# Fitting a minibinder to an HPr phosphocarrier protein

A histidine sits in a loop at the start of a helix, beside a patch rich in leucine. It marks our site on the target, an HPr family phosphocarrier protein from Lentisphaerota.

Target sequence: MKISSDGCGRIAREFYLQNKRGLHLRLAGEIAKVATRYNAEVKLVAGGHAADAKSALALLTLAATPGSRLVLVGEGQQASEAVNFLVEFITSQDRES

Starting minibinder, 63 residues: MSEKELRKEYFKTVKKIAKKLGEPMTEEEIAITSEAIFEATKKNHGEAGLERKLREMREFLAQ

Every structure and outcome here is a computed prediction, with nothing measured at the bench.

At the outset, the binder's V14, I17, T33, A36, I37 and F60, spread over three helices, cover target L25, L57, L60 and T61. Binder E23, N44 and H45 add hydrogen bonds. Each trial edits the baseline, meaning the best design so far.

## 1. N44→Q

What happens if an amide side chain in helix 2 grows by one carbon? Predicted affinity holds steady with N44→Q, and the baseline stays.

Asparagine hydrogen-bonds to the backbone of target L62 and A63, whereas glutamine only rests against A63. The pose shifts, and binder H45 loses its bond to A63 and its contact with target T65. The contacts do not explain why these losses cost so little.

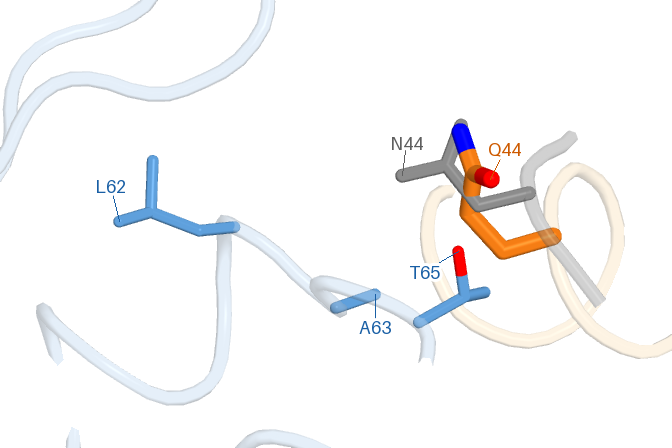
N44→Q near target L62, A63 and T65, with the old side chain gray, the new one orange and target residues blue. Only one of the repeated predictions is pictured each time, with dashes for its possible hydrogen bonds; the text follows the consensus of the predictions, so the two can differ.

## 2. L50→V

And if a leucine in helix 3 shrinks to valine? L50→V increases predicted affinity and enters the baseline.

Neither residue keeps steady contact with the target. The binder's own helices may fit together differently, but that is conjecture.

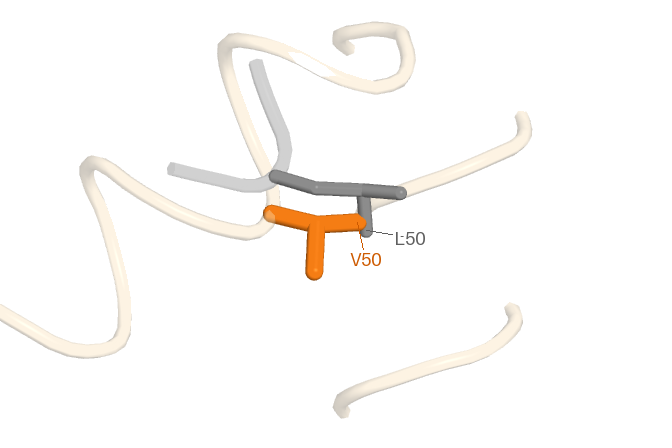
L50→V, with no target residue near enough to draw.

## 3. A18→L

How does helix 1 respond to leucine in place of alanine? Predicted affinity decreases sharply, so A18→L is dropped.

Alanine only grazes target L57, and with leucine the binder cannot be placed reliably. A light contact, it seems, need not mean there is room to spare.

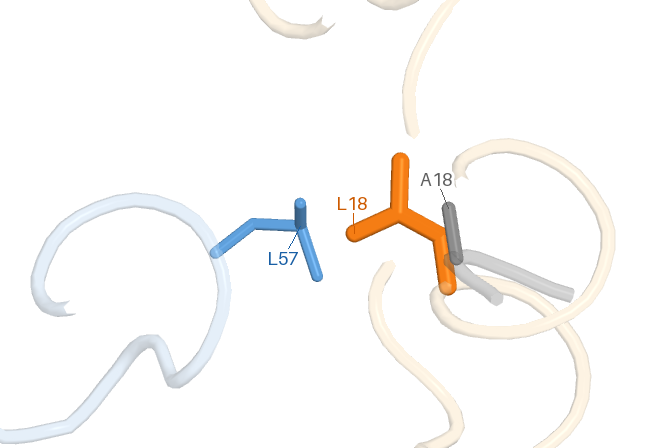
A18→L beside target L57.

## 4. A36→G

What is one methyl group in helix 2 worth? Removing it with A36→G decreases predicted affinity, and alanine stays.

Alanine sits against target T61, which glycine hardly reaches. The lost packing and glycine's tendency to loosen helices could both contribute.

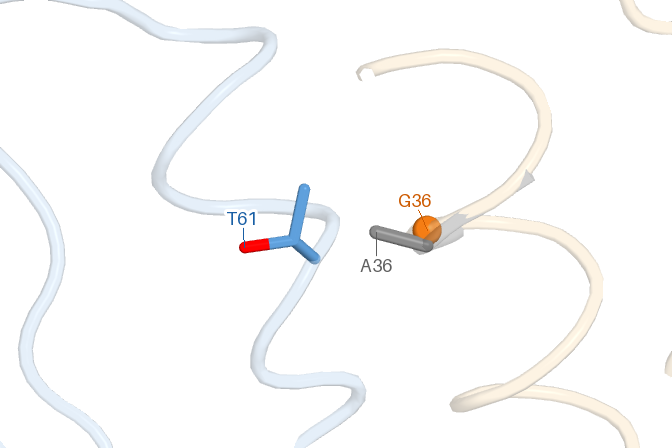
A36→G beside target T61.

## 5. F60→M

Can methionine stand in for phenylalanine in helix 3? F60→M brings a large decrease in predicted affinity and is rejected.

The ring lies against target L25, while the methionine variant has no dependable binding pose. Both side chains are hydrophobic, so the ring's shape or rigidity may matter.

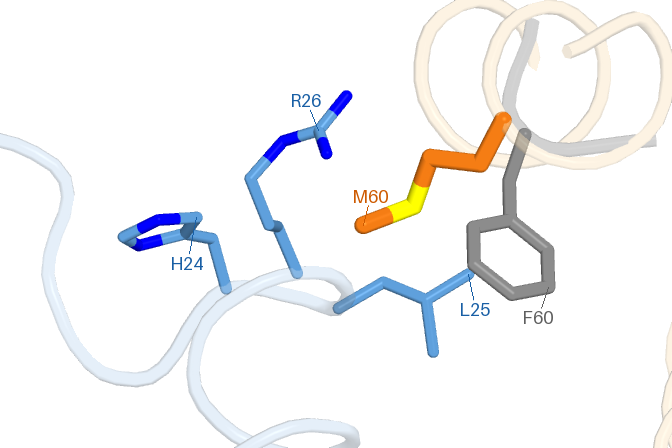
F60→M laid onto the earlier design's pose, with target H24, L25 and R26.

## 6. E56→D

What if an acidic side chain in helix 3 is shortened? E56→D leaves predicted affinity about the same, so the baseline keeps glutamate.

In the baseline, glutamate nestles against target H24 and L25 and hydrogen-bonds to the L25 backbone. Aspartate trades these contacts for a salt bridge with target R21, which plausibly makes up the difference.

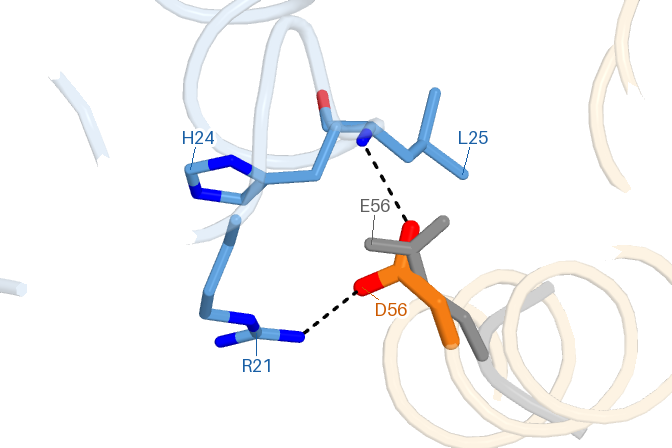
E56→D with target R21, H24 and L25.

## 7. A40→V

Suppose an alanine in helix 2 becomes valine: what follows? Predicted affinity decreases steeply, and A40→V is discarded.

Alanine brushes target T61 and A63, but valine leaves the complex without a convincing arrangement. Its branched side chain probably crowds a place where the helix passes close to the target.

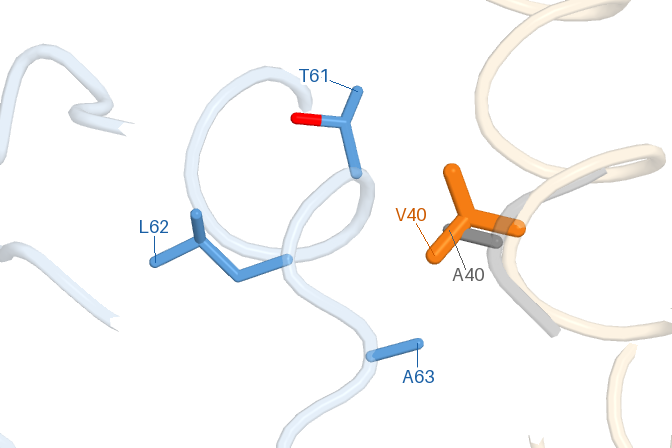
A40→V with target T61, L62 and A63.

## 8. E56→S

Would a small, neutral side chain serve at position 56? With E56→S, predicted affinity decreases, and glutamate again stays.

Serine gives up the contacts with target H24 and L25 and gains no lasting replacement. Taken with aspartate's result, this suggests that the position needs a carboxylate able to reach a partner.

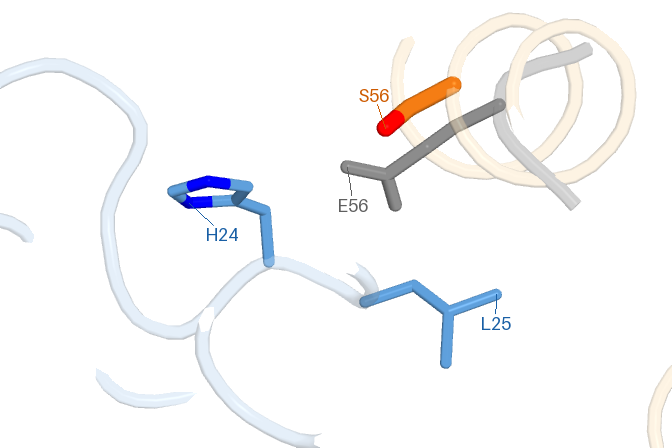
E56→S with target H24 and L25.

## 9. T13→S

Does it matter if a threonine in helix 1 loses its methyl group? T13→S greatly increases predicted affinity and joins L50→V in the baseline.

Neither side chain steadily touches the target, so the contacts offer no explanation. Removing a branch might help the helix settle and present the binder's nearby V14 and I17.

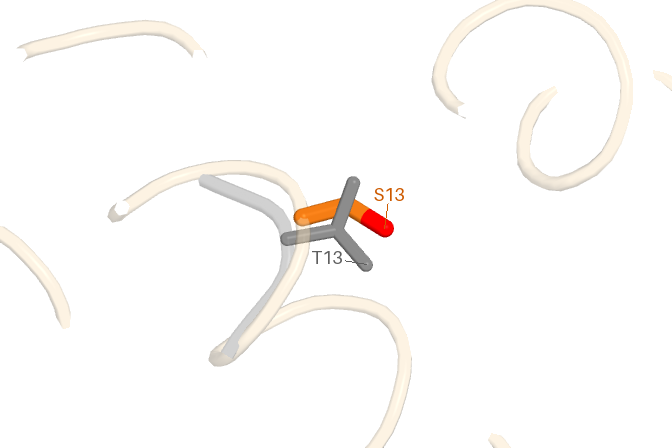
T13→S, with no target residue within drawing range.

## 10. E23→L

What comes of exchanging a charged loop residue for a hydrophobic one? A large decrease in predicted affinity follows E23→L, which is set aside.

Glutamate leans on target S55 and hydrogen-bonds to it and to the backbone of target A56. Leucine's side chain cannot form such bonds, a likely reason the variant's placement becomes uncertain.

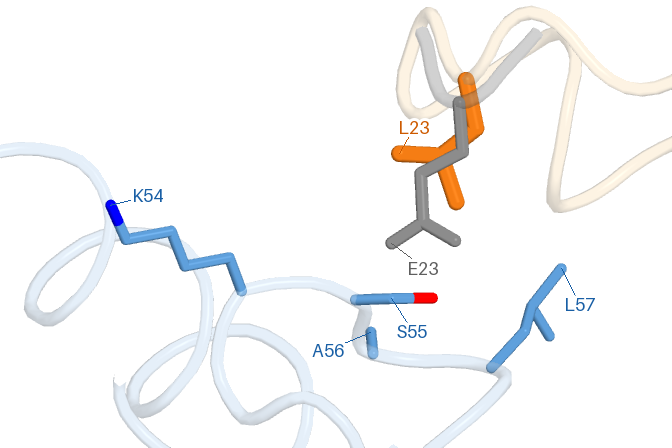
E23→L with target K54, S55, A56 and L57.

## 11. V14→W

How does tryptophan fare in place of valine in helix 1? V14→W strongly decreases predicted affinity, and valine remains.

Valine fits against target L57, whereas no trustworthy pose emerges with tryptophan. The double ring is presumably too bulky for this spot.

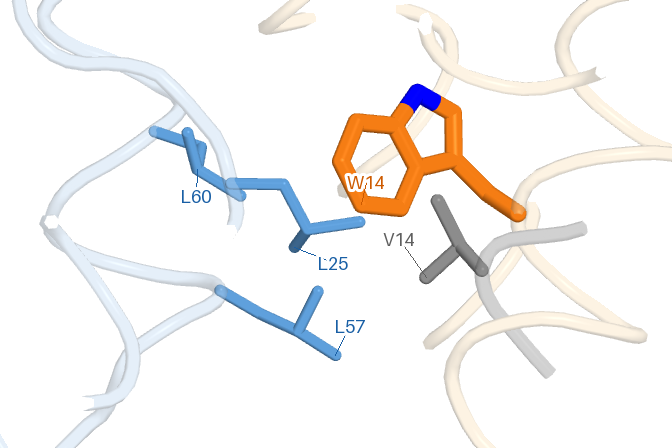
V14→W with target L25, L57 and L60.

## 12. A36→K

Back at position 36, what does a long, charged side chain do? Predicted affinity increases, and A36→K is carried forward.

Like alanine, lysine lies against target T61, and no salt bridge appears. Its hydrocarbon stem may offer more packing surface while still suiting a helix, which would also fit the decrease with glycine.

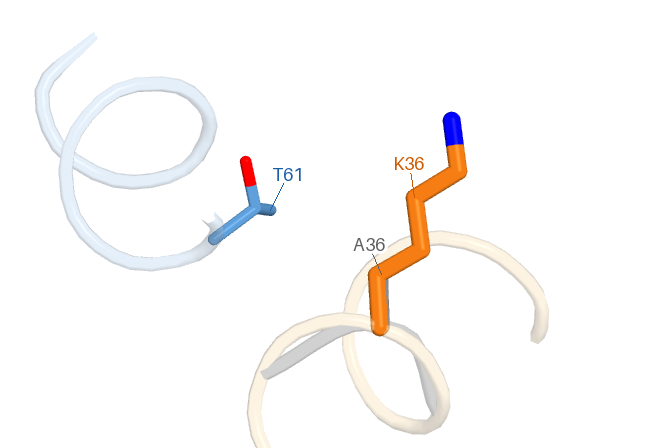
A36→K beside target T61.

## 13. F60→G

What if position 60 has no side chain at all? F60→G decreases predicted affinity and is not kept.

Glycine scarcely reaches target L25. Binder M25 gains contact with target L57 as binder T33 loses it, and binder E23 loses its packing against target S55 and its bond to the A56 backbone. Methionine's decrease, on an earlier baseline, is larger, so lost bulk alone seems unlikely to explain both.

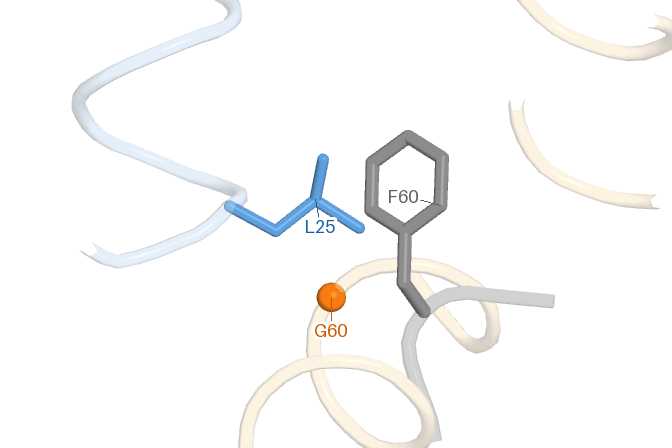
F60→G beside target L25.

## 14. I17→R

Can arginine take over from an isoleucine in helix 1? Predicted affinity decreases dramatically with I17→R, leaving the baseline as it is.

Isoleucine spans target L25 and L57, and the arginine variant finds no reliable way to dock. Burying a charge between leucines is probably too costly.

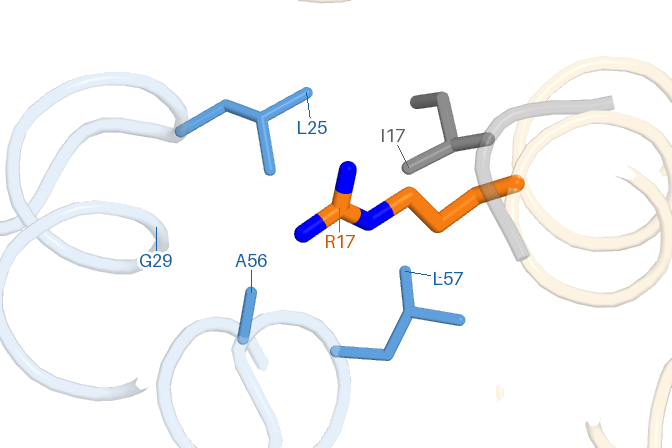
I17→R with target L25, G29, A56 and L57.

## 15. L21→V

What does trimming a leucine late in helix 1 do? Predicted affinity is essentially unchanged, and L21→V is not adopted.

Leucine just skims target A56, and valine makes no lasting contact. That faint touch apparently contributes little.

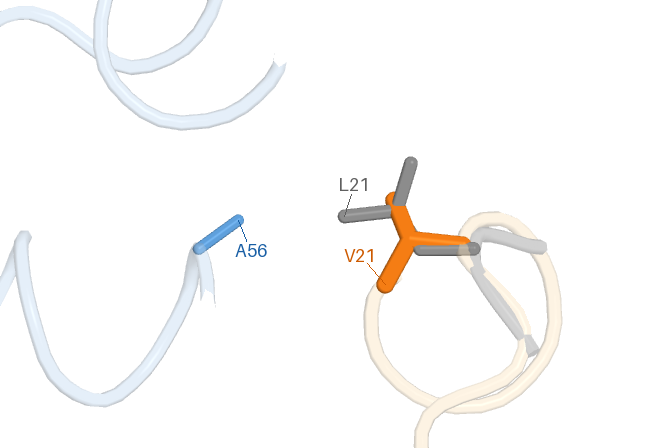
L21→V beside target A56.

## 16. K16→R

And if one positive side chain replaces another in helix 1? K16→R makes no appreciable difference to predicted affinity, so lysine stays.

Neither residue engages the target steadily and the charge is preserved, so the interface probably feels little change.

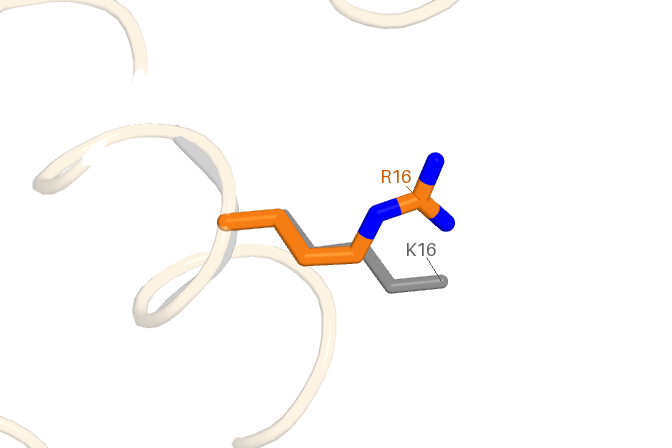
K16→R, with no target residue close enough to show.

## What the target wants

The best design carries T13→S, A36→K and L50→V. Its predicted affinity is far higher than the starting design's, and its interface is modelled with confidence.

Final sequence: MSEKELRKEYFKSVKKIAKKLGEPMTEEEIAITSEKIFEATKKNHGEAGVERKLREMREFLAQ

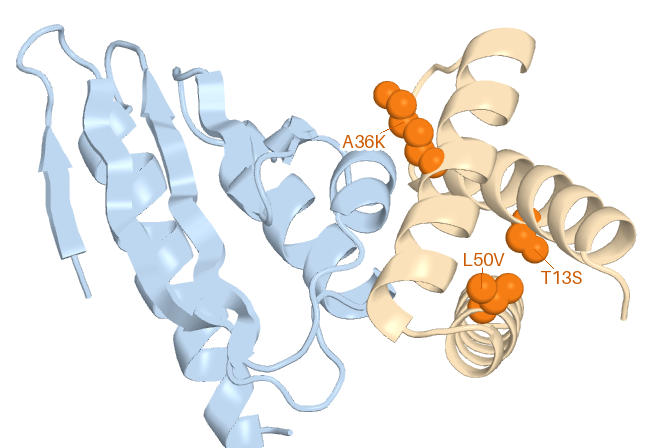
The whole final complex, with the target pale blue, the binder pale orange and side chains that differ from the start as orange spheres.

The predictions favor a closely fitted hydrophobic face: compact V14 against target L57, aliphatic I17 across target L25 and L57, and aromatic F60 against L25. Binder T33 and I37, both untested, extend this face over target L57, L60 and T61. At binder position 36, opposite T61, lysine is preferred to alanine, and alanine to glycine.

Around that face, they favor polar partners: binder E23 for target S55 and A56, and an acid at position 56 for target H24 and L25, or R21. Binder N44 and H45 bond to the target backbone around A63, though these bonds appear dispensable. Away from direct contact, the smaller S13 and V50 are favored for reasons that remain unclear.

Above all, the predictions argue against added bulk at binder positions 14, 18 and 40, a positive charge at 17, a hydrophobic residue at 23, and loss of the ring at 60.